Scientist: A lone phenylalanine stands out at this site, which otherwise abounds in lysines and arginines. The target is a bacterial Smr domain-containing protein: MSFSEGDAVTVIKLKKEGVIQKALRGGGYRVAINQLCITCKEDELKASTAVQSGAHRQKRGVKKLASAQVKEIDLHGQSVEKAKELVLEFINQGVLSGETRLHIIHGHGSGKVKTGVHSLLSTLDVAKRFEISRTNSGVTVVYL

The starting nanobody, numbered straight along its chain, is: EVQLVESGGGLVQAGGSLRLSCVASGITVSDSSLAWYRQPPGNERDWVATIKPESIYYADSVKGRFTVSRDNAKNTLYLQMNSLEPEDTATYYCWDDKNEIWGQGTLVTVSS

Colleague: Nothing here is measured; every structure and effect comes from a prediction model.

Scientist: Take binder edits E to D at position 54 and S to G at 55, in CDR2. E54 lies against target R30 and salt-bridges K22; S55 grazes D125. Would they strengthen the predicted grip?

Colleague: No, they weaken it greatly, leaving no reliable pose. Shorter reach or a looser loop could be responsible.

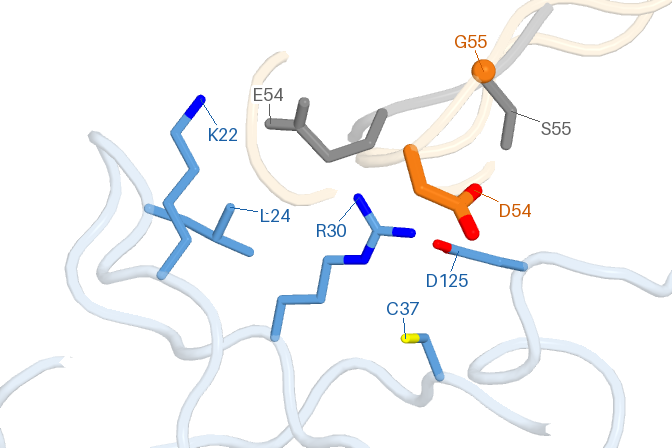
E to D at 54 and S to G at 55 near target K22, R30 and D125, with old side chains gray, new ones orange and target residues blue. In every panel, a dashed line is a polar contact in that particular model; the discussion ignores those that don't recur across predictions.

Scientist: Try T to R at position 28 in CDR1 and E to D at 100 in CDR3. T28 touches target G26; E100 hydrogen-bonds to H118. Is predicted binding diminished?

Colleague: Yes, sharply. The binder docks differently, and neither new residue holds a contact.

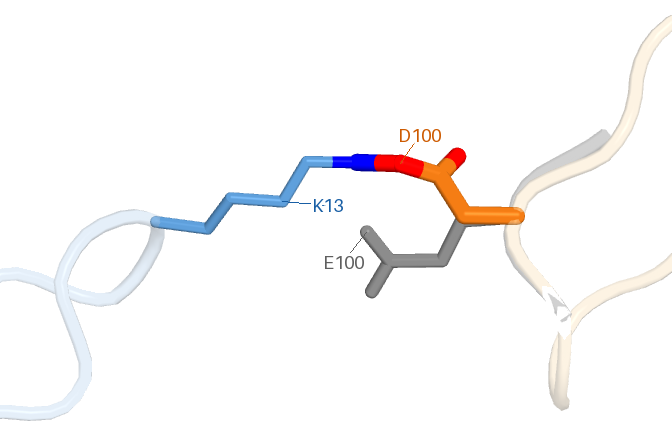
E to D at 100, with target K13.

Scientist: Consider D to T at position 31, Y to Q at 57 and K to L at 98. D31 touches target L24 and bonds to the backbone of G26 through G28. Y57 bonds to D125's backbone and rests on K128. K98 sits near the like-charged K41. What happens to the modelled complex?

Colleague: It weakens severely, with no convincing pose. Lost backbone bonds may explain that.

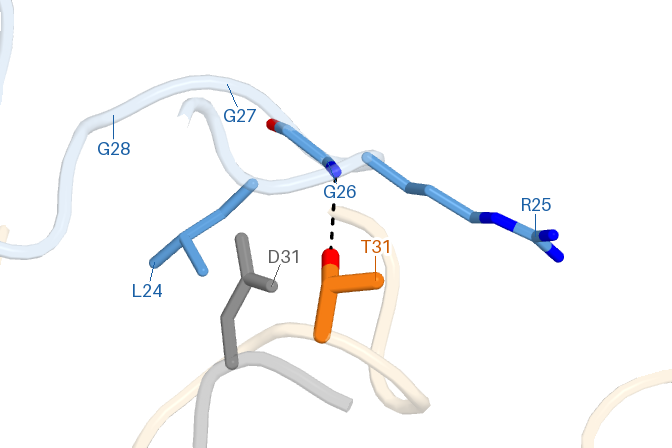
D to T at 31, with target L24 through G28.

Scientist: Would K to W at position 52 and D to F at 97 strengthen the predicted grip? K52 bonds to the backbone of target L124 and A127; D97 touches S122 and F130.

Colleague: No, it is far weaker, and the pose is uncertain. Tryptophan probably cannot reproduce the lysine's bonds, though either edit could contribute.

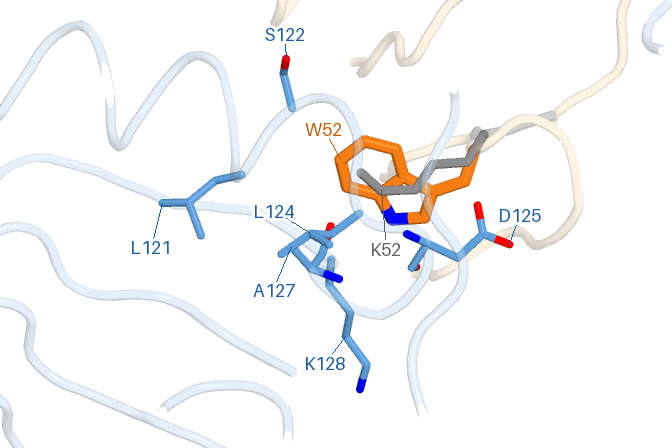
K to W at 52, with target L124, D125 and A127.

Scientist: Now E to W at position 54, giving up the salt bridge to target K22, and K to H at 98, near target K41. Is predicted binding diminished?

Colleague: No, it is enhanced, making this the best design so far. W54 covers target K22, L24 and R30, while H98 meets S119 and hydrogen-bonds to S122. The ring plausibly suits leucine and the greasy stems of the basic residues, and histidine may relieve repulsion. The edits share the credit.

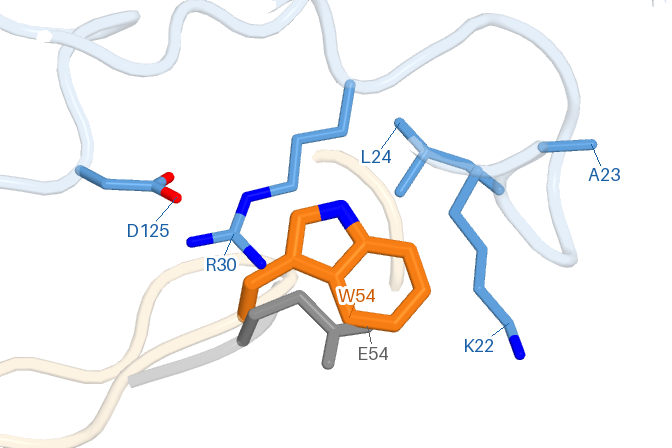
E to W at 54, with target K22, L24 and R30.

Scientist: On that background, take D to E at position 31, P to V at 53 and Y to F at 57. D31 bonds to target G26, P53 touches L24, and Y57 bonds to D125. What happens to the modelled complex?

Colleague: It weakens. V53 adds target T39, but E31 only brushes G26 and G27. F57 keeps K128 and loses the D125 bond, presumably for want of a hydroxyl.

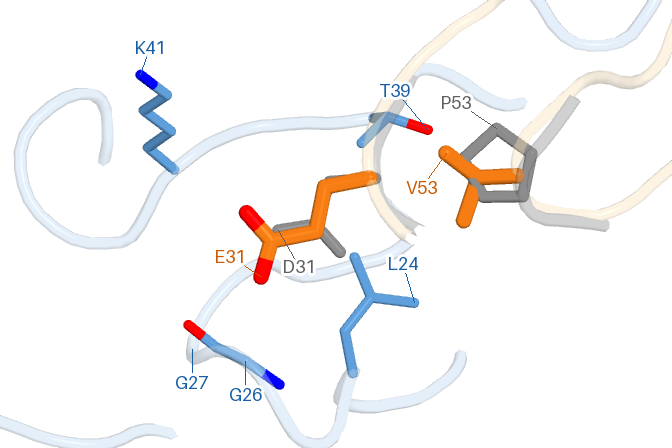
D to E at 31 and P to V at 53, with target L24, G26 and T39.

Scientist: Would D to E at position 31 alone strengthen the predicted grip? D31 touches target L24 and bonds to G26.

Colleague: No, it stays roughly where it was, so D31 remains. Glutamate keeps both contacts, which points to position 53 or 57 in the previous mutant.

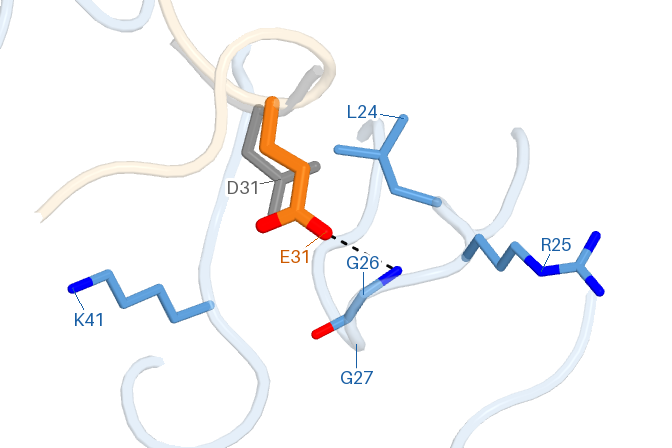
D to E at 31, with target L24 and G26.

Scientist: S55 only skims target D125. Is predicted binding diminished with S to Q at position 55?

Colleague: No, it is about the same, and serine stays. Q55 reaches D125, but binder E44 loses some contact with R134, perhaps offsetting that.

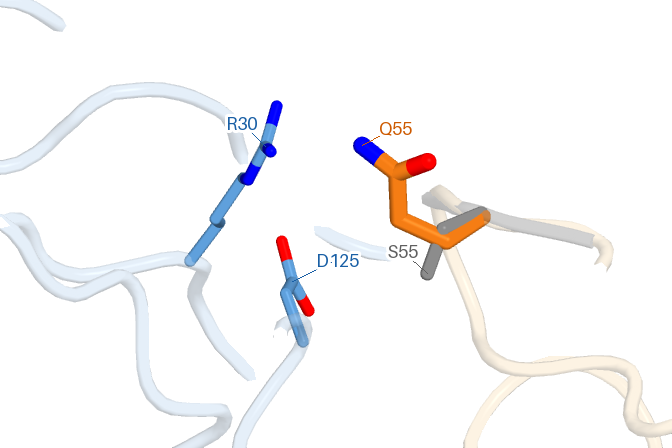
S to Q at 55, with target R30 and D125.

Scientist: Take T to D at position 28, W to R at 54 and D to Y at 97. T28 grazes target G26, W54 covers K22, L24 and R30, and D97 touches S122 and F130. What happens to the modelled complex?

Colleague: It weakens greatly. D28 still only grazes, and Y97 trades target S122 for R129. R54 leaves L24 and brings positive charge beside R30, a likely penalty.

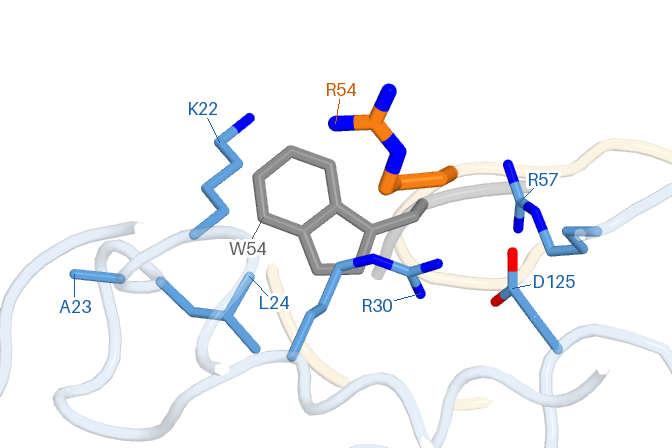
W to R at 54, with target K22, L24 and R30.

Scientist: Would S to D at position 30 and S to G at 33 strengthen the predicted grip? Binder S30 brushes target R25 and G26; S33 brushes S122.

Colleague: No, they weaken it. D30 gains nothing, G33 loses touch, and binder K52 loses its bond to S122. Glycine may loosen the neighbouring structure.

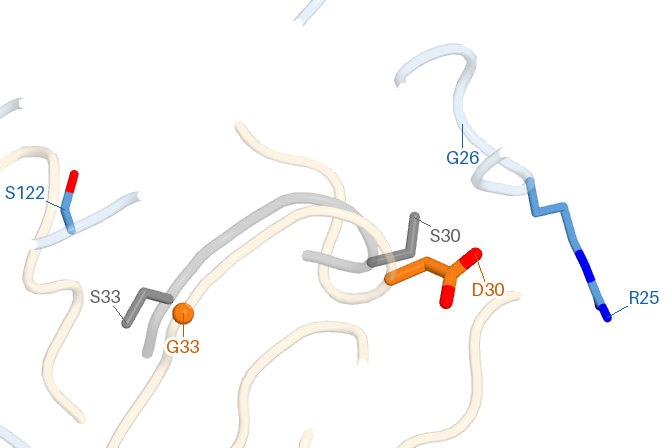
S to D at 30 and S to G at 33, with target R25, G26 and S122.

Scientist: Consider K to L at position 52, W to F at 54 and Y to F at 57. K52 and Y57 bond to the target backbone between S122 and A127; W54 covers the L24 patch. Is predicted binding diminished?

Colleague: Yes, drastically, with no dependable pose. Neither L52 nor F57 has a hydrogen-bonding side chain, so this says little about F54 itself.

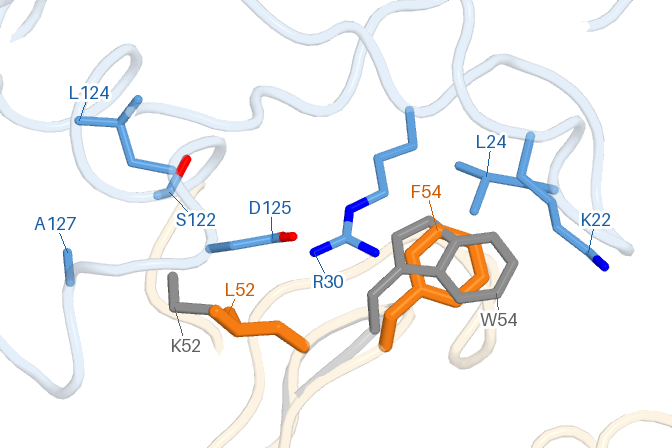
W to F at 54 and K to L at 52, with target L24, R30, L124 and A127.

Scientist: Try S to E at position 30, S to A at 33 and D to M at 97. The serines skim target R25, G26 and S122; D97 lies against S122 and F130. What happens to the modelled complex?

Colleague: It strengthens, and this becomes the best design so far. E30 salt-bridges target R25, A33 settles against S122, and M97 keeps the aspartate's partners. Flexible, nonpolar methionine probably suits F130 better than a charge does, though no edit is isolated.

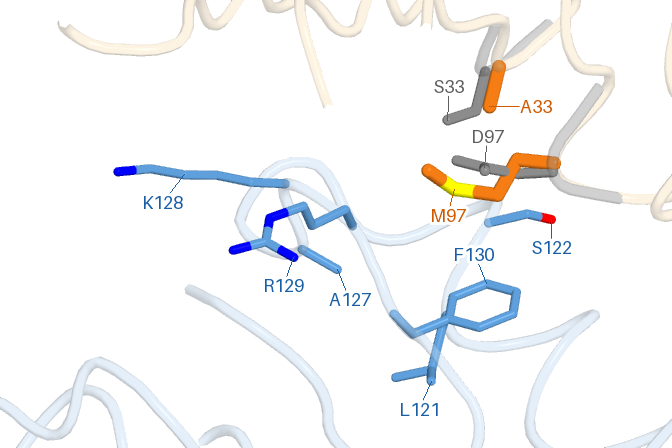
D to M at 97 and S to A at 33, with target S122 and F130.

Scientist: D31 now touches only target L24. Would D to S at position 31 strengthen the predicted grip?

Colleague: Yes, and it is carried forward. S31 merely brushes target L24, G27 and T39, but binder E30 now lies against L24. The smaller residue may let CDR1 settle differently; its own contacts don't explain the gain.

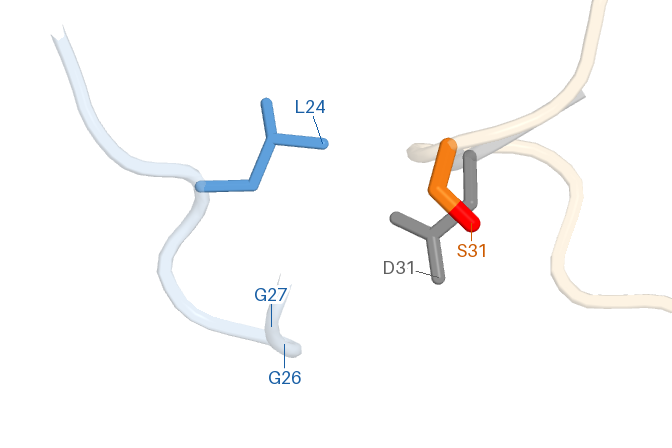
D to S at 31, with target L24, G26 and G27.

Scientist: Take E to Y at position 30, K to S at 52 and Y to K at 57. E30 bonds to the backbone of target G26, K52 to that of L121, L124 and A127, and Y57 to that of D125. Is predicted binding diminished?

Colleague: Yes, heavily, and no trustworthy pose emerges. Serine is probably too short to replace lysine, and K57 could repel target K128.

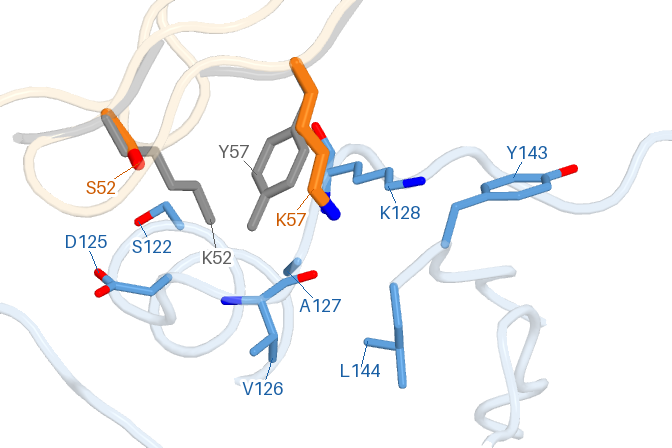
Y to K at 57 and K to S at 52, with target D125, A127 and K128.

Scientist: H98 hydrogen-bonds to target S119 and S122. What does H to Y at position 98 do to the modelled complex?

Colleague: Nothing notable, so histidine stays. Y98 lies along target S119, S122 and T123, apparently replacing hydrogen bonds with comparable packing.

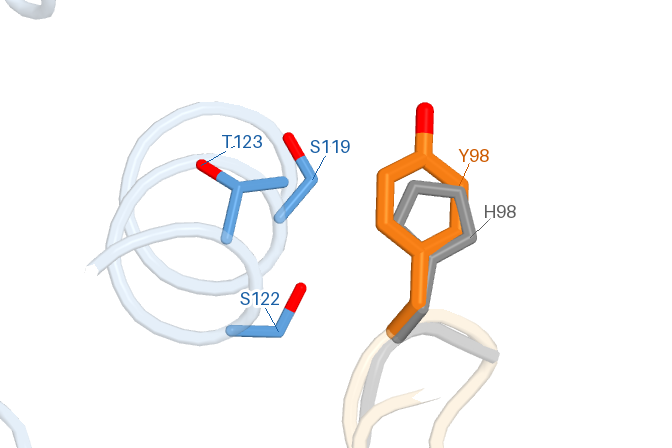
H to Y at 98, with target S119, S122 and T123.

Scientist: W54 now spans target K22, L24, Y29, R30 and T39. Would W to R at position 54 alone strengthen the predicted grip?

Colleague: No, it weakens it greatly. R54 packs only against target K22 and sits close to the positive charges of K22 and R30. Lost coverage and repulsion probably both matter.

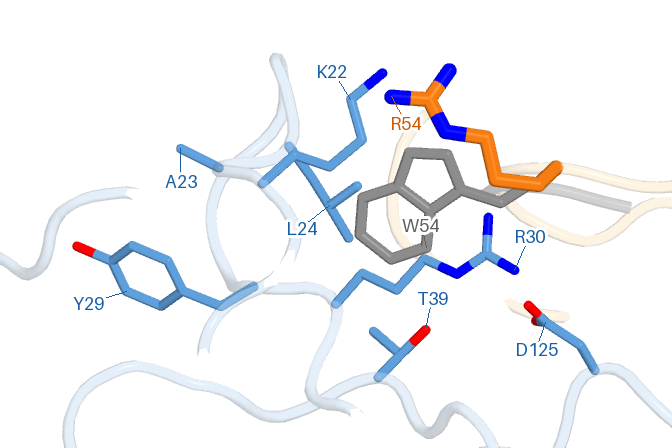
W to R at 54, with target K22, L24 and R30.

Scientist: Consider E to I at position 30, T to D at 50 and K to Y at 52. These bond to the target backbone at G26, at K128, and at L121, L124 and A127, respectively. Is predicted binding diminished?

Colleague: Yes, severely, with no credible pose. Every mutant replacing K52 fares this way, suggesting an anchor, although each carries other edits too.

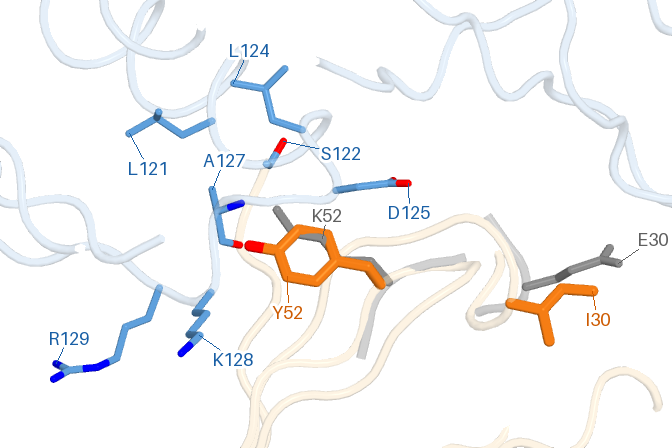
K to Y at 52 and E to I at 30, with target L121, L124 and A127.

Scientist: Which design is best overall?

Colleague: The one with E30, S31, A33, W54, M97 and H98, predicted to bind far better than the start, with a confident interface: EVQLVESGGGLVQAGGSLRLSCVASGITVESSALAWYRQPPGNERDWVATIKPWSIYYADSVKGRFTVSRDNAKNTLYLQMNSLEPEDTATYYCWDMHNEIWGQGTLVTVSS

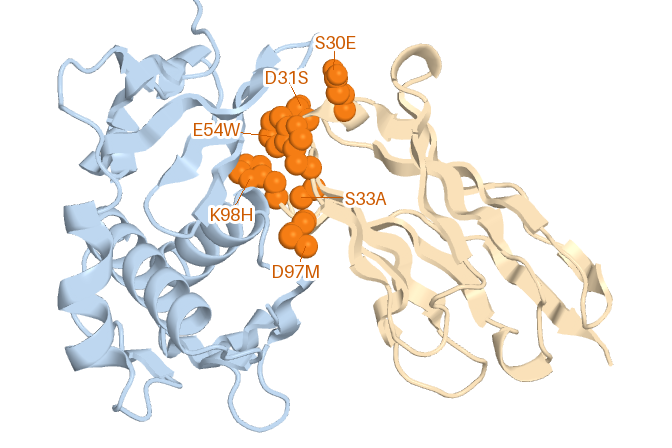
The final complex, target pale blue and binder pale orange, with changed side chains as orange spheres.

Scientist: What does this target want from a binder?

Colleague: The predictions favor hydrogen bonds to its backbone from L121 to K128, supplied by binder K52, T50, S55 and Y57. They favor a broad aromatic at 54 over target L24, and nonpolar M97 with binder W95 against F130. Histidine or tyrosine at 98 suits the helix around target S119, while binder E100 bonds to H118 and framework E44 pairs with R134. In CDR1, they favor glutamate at 30, with small serine at 31 and alanine at 33. They argue against positive charge at 54 and, less directly, against glycine at 33 or 55, replacing K52, or removing Y57's hydroxyl.